The target is a Fur family transcriptional regulator from uncultured Blautia sp.

Target sequence: MATLKYSRQRERIREYVRSCKEHPTADNVYGVMKEEFPNISLGTVYRNLSLLVELGEITKISIDNGPDRFDCNTKPHSHFICIHCHCIQDIEIPEIDCVVEKASEDINGKISAHRTTLYGICKQCLEEEKKKKLLDNFYQVC

Starting antibody Fv, with each chain numbered sequentially: VH: EVQLQQSGAELVKAGASVKLSCPASGLPPYILIIHWVKQRPEQGLEWIGRIILINGSTKFDPKFQGKATITADTSSNTAYLQLSSLTSEDTAVYYCAREEEFALAYWGQGTTLTVSS VL: DIQMTQSSSSFSVSLGDRVTITCKATEDIHDMVAWYQQKPGSAPRLLISGASNLQTGVPSRFSGSGSGKDYTLSITSLQTEDVATYYCQQSLRDPLTFGGGTKLEIK

Co-folded model of the target and the binder:
């Protein structure tokens, strides 16, 4: 079995993404890597991330109107993206397998991959809206 | 030392297909990323695509989608470029090259393909 | 797609000259550029990677520089064996793209 030629930069990038609880962008990774590798370029970080995705070591999450994020979970799963703060949460949708299976029957083929992204307002942003509404109602004349 | 020994020159008729080979001999336990580059007579270099040998993952320039197929045999560490529905515009030298550190560090000698009518 | 433009297709040069070949990208490529030398009848040879990293076995009279969209290959004290065509290539994003080439010719 062939292995990648060792690259200290690539291994540290891999370790950071796999240990990170957040879903970092390439710029987030670059900022962290620059502390250990002062001469590293954003281009080098981006290409290492792209290679790790293609090798199946990490997953890329594409976001409308935002930079791509990276995730250590390489299996198909679902994400929730808050439209206000852009936080990303991993979610479980047990019924998704049934939807995929039904779709396979409709196309008369084999579905090899899927990705479900849900957009909405996270709990924290909902709480901030509730706080704002309560304050607005409190100061109203009525 | 890394040596990219490409297959010999090919003369083929328009409309046919051809499969060019790029054995990457003497390879240590690295993951191999092999690129294919086209050069028409008296013209510049044109990237066709690449393959990661261990998992078969490919990327292509959209211009070559449907024209080119890149495959590999990991037991022999050989990459292949198949060109279909050949026309005179496919007459060119085809290079394979091994990527290292995001640059094409080792090149084959090139395979000359001539497409006759 | 990222396009790479080499503004000069050829230079007439003299031995011992300092030669500068430029390459411009359509967007910031963050130093992800390589330079290749190609002599007639031969495969290209990698000279420079990562904008400025000289490859093993390449003479020290070759150097690379630049940032953002603009990159250069410099040859100090041109030798006869440096007469060739030079290509830049971006390696930031697929599809990888080459410049059109710059041919050096002896006056």
């Amino acid at each position: 079995m062939a292995t990648l030629k060792y690259s200290r930069q690539r291994e540290r990038i891999r370790e950071y993404v796999r240990s990170c609880k957040e879903h970092p962008t390439a710029d987030n990774v670059y900022g962290v890597m620059k502390e250990e590798f002062p001469n590293i370029s954003l281009g080098t970080v981006y290409r290492n991330l792209s290679l790790l995705v293609e090798l199946g070591e990490i997953t890329k999450i594409s976001i409308d109107n935002g930079p791509d994020r990276f995730d250590c979970n390489t299996k198909p799963h679902s994400h929730f993206i808050c439209i206000h703060c852009h936080c990303i949460q991993d979610i479980e949708i047990p019924e998704i397998d049934c939807v995929v299976e039904k779709a396979s029957e409709d196309i008369n083929g084999k579905i090899s991959a899927h990705r479900t992204t849900l957009y909405g307002i996270c709990k924290q942003c909902l709480e901030e809206e509730k706080k704002k509404k309560l304050l607005d109602n409190f100061y109203q004349v009525c | 030392e890394v040596q990219l020994q490409q297959s010999g020159a090919e003369l083929v008729k328009a409309g046919a297909s051809v499969k060019l080979s790029c054995p990457a001999s003497g390879l240590p336990p690295y993951i191999l990323i092999i690129h294919w580059v086209k050069q028409r007579p008296e013209q510049g270099l044109e990237w066709i695509g690449r393959i990661i040998l261990i998992n078969g993952s490919t990327k292509f320039d959209p211009k070559f989608q449907g024209k080119a197929t890149i495959t590999a045999d990991t037991s022999s560490n050989t990459a292949y470029l198949q060109l279909s529905s050949l026309t005179s515009e496919d007459t060119a030298v085809y290079y394979c090259a091994r990527e290292e550190e995001f640059a094409l560090a080792y090149w084959g000698q090139g395979t000359t393909l001539t497409v006759s009518s | 797609d990222i396009q790479m433009t080499q503004s000069s297709s050829s230079f007439s040069v003299s031995l011992g000259d300092r030669v500068t070949i430029t390459c411009k990208a359509t967007e910031d490529i963050h130093d992800m550029v390589a330079w290749y030398q190609q002599k007639p009848g031969s495969a290209p040879r990698l000279l420079i990677s990562g904008a400025s990293n000289l490859q093993t076995g390449v003479p020290s009279r070759f150097s690379g520089s630049g940032s953002g969209k603009d990159y250069t290959l410099s040859i100090t004290s041109l030798q006869t064996e440096d007469v060739a065509t030079y290509y830049c290539q971006q390696s930031l994003r697929d599809p990888l793209t080459f410049g059109g080439g710059t041919k050096l010719e002896i006056k």

All structures and binding outcomes here are predictions, with no measured affinities behind them.

The first step changes E to R at heavy-chain position 100, in CDR-H3, and is computed to be strongly unfavorable. The glutamate has no stable target contact, yet with arginine the antibody cannot be placed reliably. Reversing the charge may disturb the loop or repel basic target residues, but no contact establishes the cause. The starting design remains the running best.

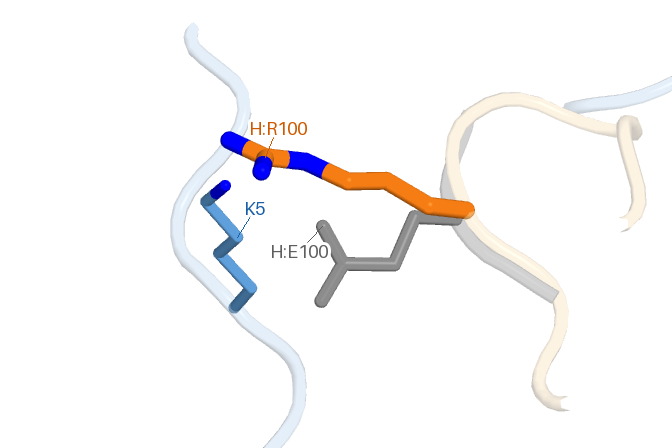
Heavy-chain E to R at position 100, overlaid on the earlier pose near target K5, with the old side chain gray, the new one orange and the target blue. The close-ups each come from a single predicted structure, whose polar contacts are dashed; only those that persist from model to model count as bonds in the text.

Changing L to S at light-chain position 96, in CDR-L3, is computed to be favorable. The leucine only grazes target R47, and the serine makes no lasting contact. A smaller, polar residue may leave more room for that arginine, although no new interaction accounts for the gain. This variant becomes the running best.

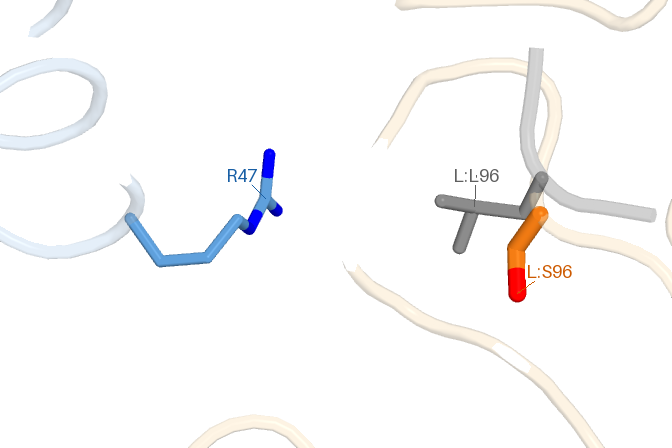
Light-chain L to S at position 96, with target R47.

Next comes P to S at heavy-chain position 29, in CDR-H1, which is computed to be neutral. The proline makes no steady contact and the serine merely brushes target T3, so the position appears peripheral. The change is not kept.

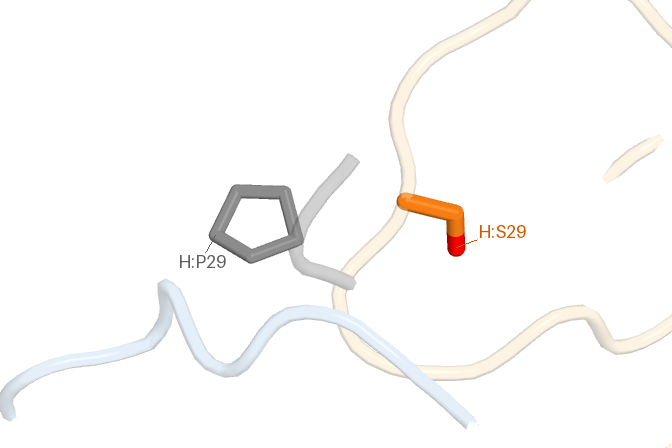
Heavy-chain P to S at position 29, with the old binder overlaid on the new pose and no target residue near enough to draw.

The following step combines three heavy-chain changes: P to T at position 28, P to S at position 29 and S to Y at position 57. The combination is computed to be favorable. Positions 28 and 29 stay clear of the target. In CDR-H2, Y57 gives up the serine's hydrogen bond to target E54 but still lies against that residue. Elsewhere, heavy-chain Y30 meets target Y6 and light-chain L92 rests on target Y46, while light-chain D94 comes near the like charge of target E54.

Removing two prolines may let CDR-H1 settle differently, and tyrosine offers a broader packing surface. The change at position 29 did little alone, but the credit cannot be assigned further. All three enter the running best.

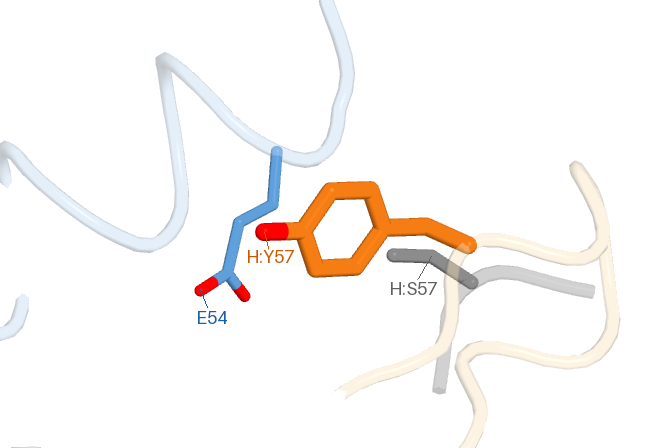
Heavy-chain S to Y at position 57, with target E54.

At light-chain position 31, in CDR-L1, D to Q is computed to be neutral. The longer glutamine makes fuller contact with target S41 than the aspartate does, while heavy-chain Y30 loses target Y6. These small shifts bring no net gain, and the aspartate stays.

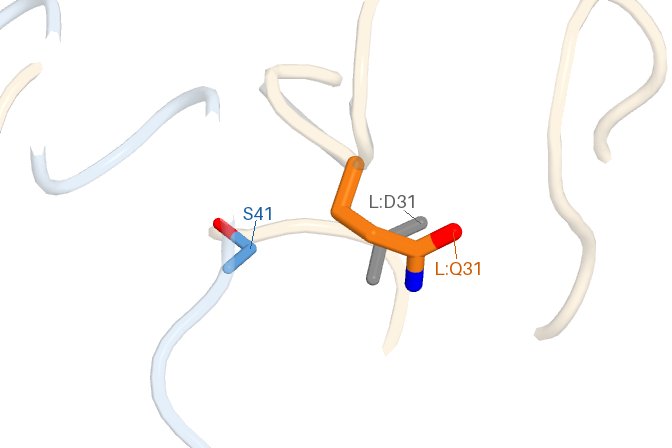
Light-chain D to Q at position 31, with target S41.

Y to F at heavy-chain position 30, N to Y at heavy-chain position 55 and D to R at light-chain position 31 are together computed to be strongly unfavorable. Where Y30 lies against target L4 and Y6, F30 only skims L4 and K5. Heavy-chain Y55 trades the asparagine's hydrogen bond to the target E54 backbone for packing with L4 and L55, and light-chain R31 loses the aspartate's faint contact with target S41. New contacts, including a salt bridge from light-chain D94 to target R47, do not compensate. The lost hydrogen bond may matter, but no single change can be blamed, and none is kept.

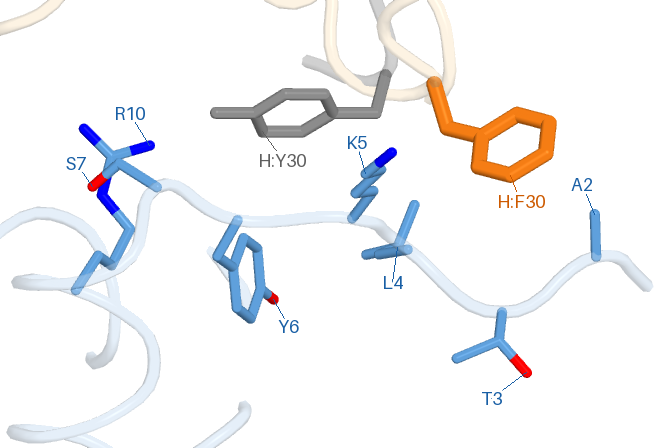
Heavy-chain Y to F at position 30, with target residues including L4, K5 and Y6.

Another step makes three heavy-chain changes, Y to I at position 30, I to T at position 52 and N to H at position 55, and is computed to be highly unfavorable. The original residues supply packing with target L4 and Y6, packing with target E54 and L55, and the hydrogen bond to the E54 backbone, respectively. The variant has no dependable binding geometry, perhaps because supports in two loops are altered at once. The running best stands.

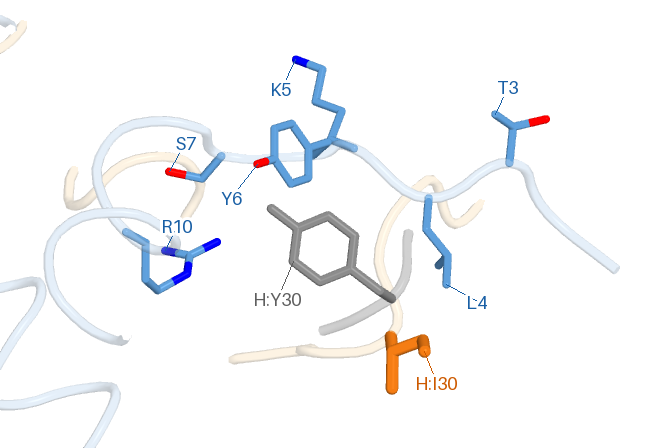
Heavy-chain Y to I at position 30, with target residues including L4, Y6 and R10.

Combining I to S at heavy-chain position 31, F to S at heavy-chain position 102 and S to R at light-chain position 91 is computed to be very unfavorable. Position 31, already loosely engaged with target R10, L51 and L55, retains only a light touch on L55. The F102 ring covers target R47 and N48, whereas serine scarcely reaches R47. Light-chain R91 replaces a backbone hydrogen bond to R47 with a positive charge beside it. Lost packing and repulsion plausibly outweigh a new salt bridge between heavy-chain E99 and R47. The set is discarded.

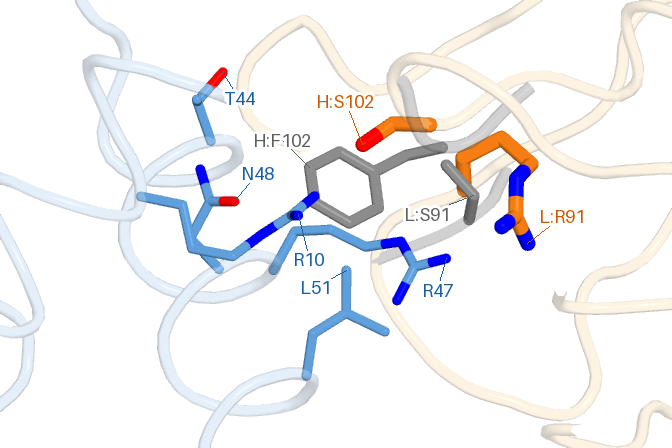
Heavy-chain F to S at position 102 and light-chain S to R at position 91, with target residues including R47 and N48.

L to F at light-chain position 92, in CDR-L3, is computed to make little difference. The ring keeps the leucine's contact with target Y46 and adds G43, while heavy-chain Y30 slips off target Y6. Either hydrophobic side chain seems to fit, and leucine is retained.

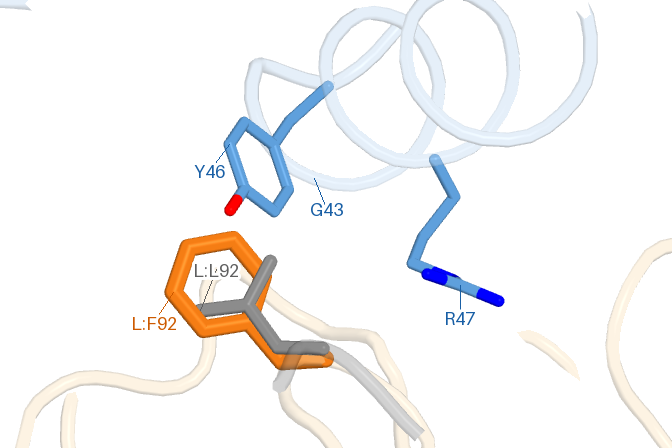
Light-chain L to F at position 92, with target G43, Y46 and R47.

For R to V at neighboring light-chain position 93, the computed effect is neutral. Arginine has marginal contact with target Y46, and valine has none that persists. The contacts of light-chain L92 with Y46 and heavy-chain Y30 with target Y6 also lapse, suggesting that neither is critical here. The running best is unchanged.

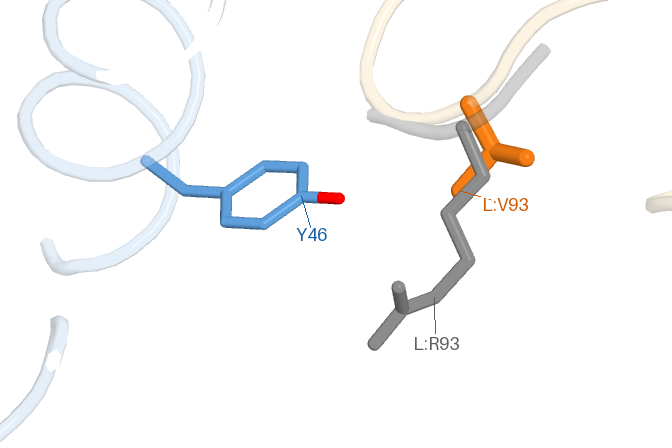
Light-chain R to V at position 93, with target Y46.

The change of I to P at heavy-chain position 31 is computed to be favorable. Isoleucine only brushes target R10, L51 and L55, but proline nestles against the two helical leucines. Heavy-chain T28 and Y30 now form backbone-to-backbone hydrogen bonds with target K5, and Y30 gains a backbone hydrogen bond to target R10. Heavy-chain I52 loosens from target E54 and L55, and light-chain L92 from target Y46.

Proline restricts the backbone, so it may hold CDR-H1 in a shape that pairs with the target's N-terminal loop while its ring covers a hydrophobic patch. It joins the running best.

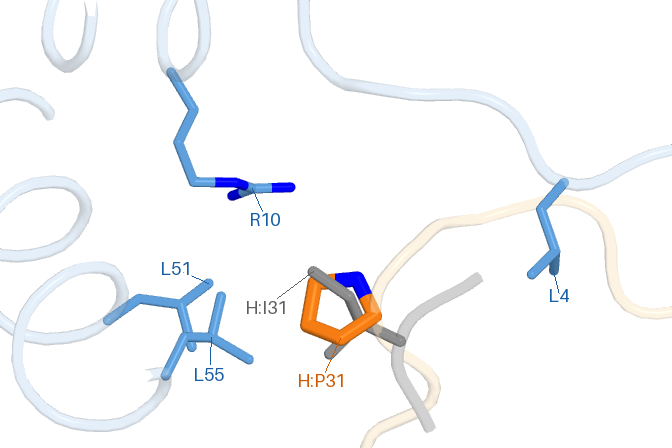
Heavy-chain I to P at position 31, with target L4, R10, L51 and L55.

R to S at heavy-chain position 50, in CDR-H2, is computed to be unfavorable. The arginine forms a salt bridge with target E54 despite lying near target R47, and serine contacts neither. Heavy-chain I52 regains its packing, but heavy-chain K59 now approaches the like charge of R47. The salt bridge appears worth the nearby repulsion, and R50 stays.

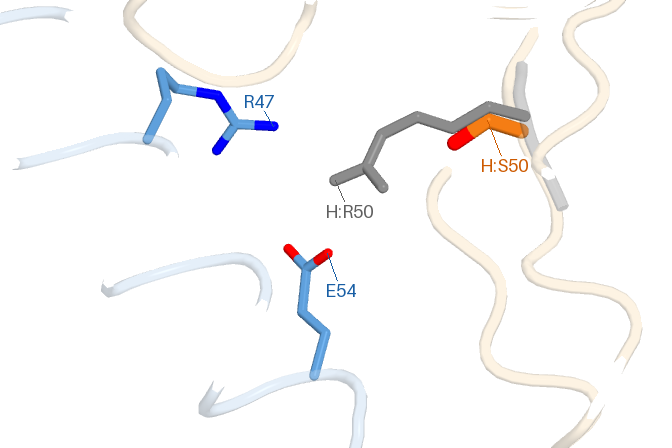
Heavy-chain R to S at position 50, with target R47 and E54.

A step with P to Y at heavy-chain position 31, E to H at heavy-chain position 101 and M to L at light-chain position 32 is computed to be strongly unfavorable. Beforehand, P31 sits on target L51 and L55, E101 grazes target S7, and M32 spreads over target G43, T44 and R47. Afterward, no trustworthy complex emerges. Tyrosine may crowd the proline's site, and branched leucine may fit less well than flexible methionine, but the effects cannot be separated. None is carried forward.

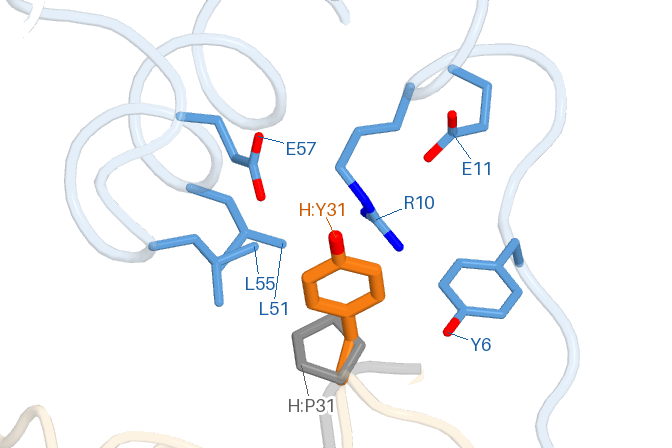
Heavy-chain P to Y at position 31, overlaid on the earlier pose, with target residues including R10, L51 and L55.

Taken together, T to N at heavy-chain position 28, P to I at heavy-chain position 31 and S to D at light-chain position 91 are computed to be markedly unfavorable. Light-chain D91 keeps the backbone hydrogen bond to target R47 and adds a salt bridge. However, heavy-chain I31 meets target Y6 and L55 instead of L51 and L55, and the hydrogen bonds from CDR-H1 to target K5 and R10 disappear. This fits the earlier advantage of proline over isoleucine, though the other changes may contribute. The running best holds.

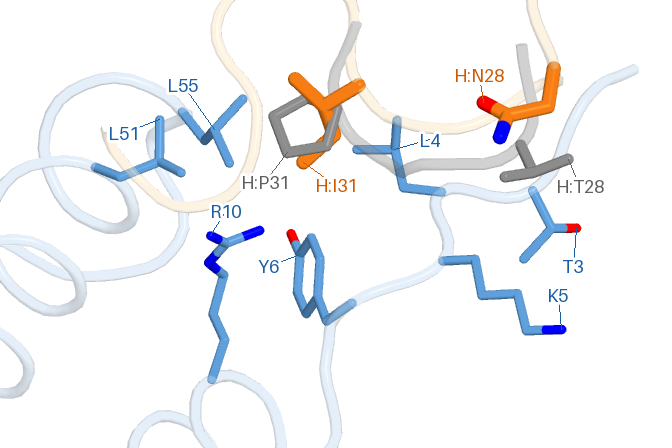
Heavy-chain P to I at position 31 and T to N at position 28, with target residues including K5, R10, L51 and L55.

On its own, I to P at heavy-chain position 52 is computed to be strongly unfavorable. Both residues touch target E54 and L55 only lightly, and isoleucine also grazes L51. The larger losses lie elsewhere: heavy-chain T28 parts from target K5, I33 from target L51 and Y57 from target E54. Proline lacks a backbone NH and may distort CDR-H2, shifting the fit of both loops. Isoleucine is retained.

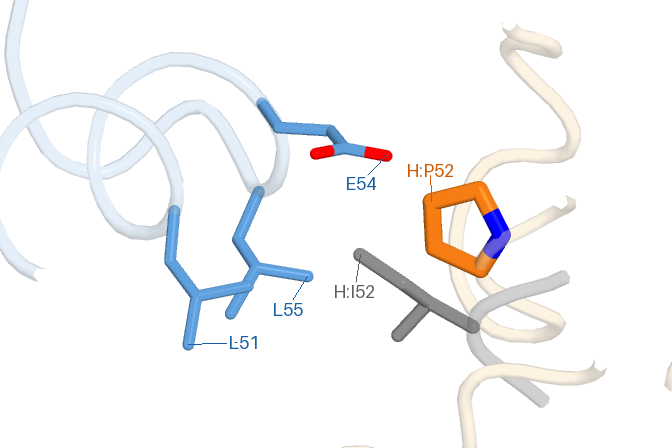
Heavy-chain I to P at position 52, with target L51, E54 and L55.

Nearby, I to T at heavy-chain position 54 is computed to be neutral. A glancing contact with target L55 is lost, while heavy-chain I52 settles against target E54 and L55. This edge position seems to tolerate a smaller, polar residue, but the change is not adopted.

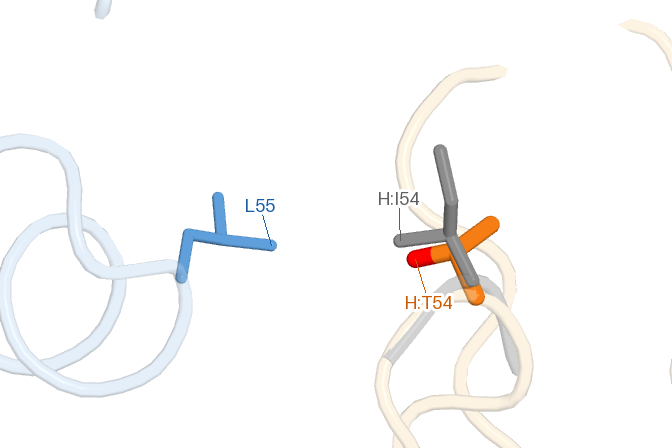
Heavy-chain I to T at position 54, with target L55.

Y to F at heavy-chain position 30, now made alone, is computed to have no appreciable effect. Phenylalanine preserves the packing with target L4 and Y6 and the backbone hydrogen bonds to K5 and R10, so the hydroxyl appears dispensable. This hints that the other changes drove the earlier loss involving F30, although that design lacked heavy-chain P31. Tyrosine stays.

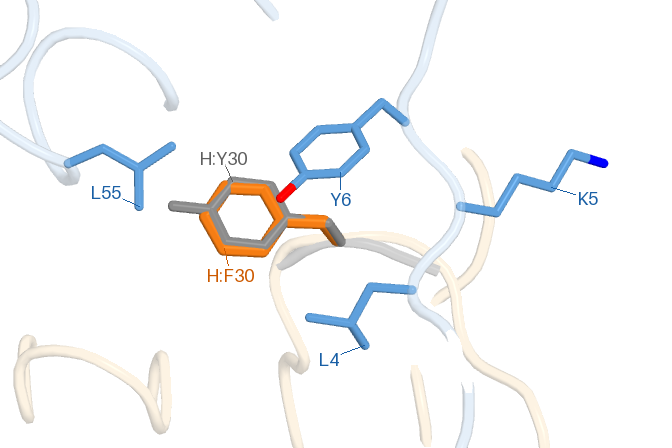
Heavy-chain Y to F at position 30, with target L4, K5, Y6 and L55.

The best design overall carries light-chain S96 and heavy-chain T28, S29, P31 and Y57. Relative to the start, these changes are computed to be strongly favorable, and the interface is predicted with confidence.

Final sequence: VH: EVQLQQSGAELVKAGASVKLSCPASGLTSYPLIIHWVKQRPEQGLEWIGRIILINGYTKFDPKFQGKATITADTSSNTAYLQLSSLTSEDTAVYYCAREEEFALAYWGQGTTLTVSS VL: DIQMTQSSSSFSVSLGDRVTITCKATEDIHDMVAWYQQKPGSAPRLLISGASNLQTGVPSRFSGSGSGKDYTLSITSLQTEDVATYYCQQSLRDPSTFGGGTKLEIK

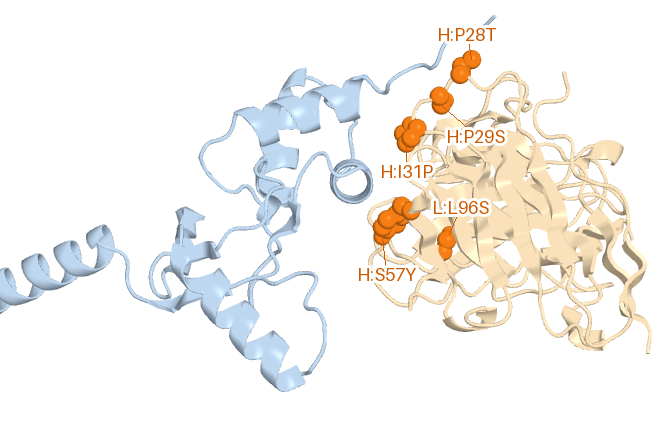
The final complex, with the target pale blue, the binder pale orange and the changed side chains as orange spheres.

Against this target, the predictions favor a CDR-H1 whose backbone pairs with target K5, with an aromatic residue at heavy-chain position 30 against target L4 and Y6, proline at 31 on L51 and L55, and hydrophobic I33 beside L51. Target E54 is best served by a positive charge at heavy-chain position 50, accompanied by a hydrogen bond from N55 and packing from Y57. Around target R47, the preferred design uses a small residue at light-chain position 96 and keeps heavy-chain F102, light-chain M32 and light-chain S91, though these three are never changed individually.

The predictions argue against arginine at heavy-chain position 100, proline at heavy-chain position 52 and removing the salt bridge to target E54. More tentatively, they discourage stripping the packing from target R47 while placing a positive charge beside it. Extra contact at the rim, as at light-chain positions 31 and 92, brings no predicted gain.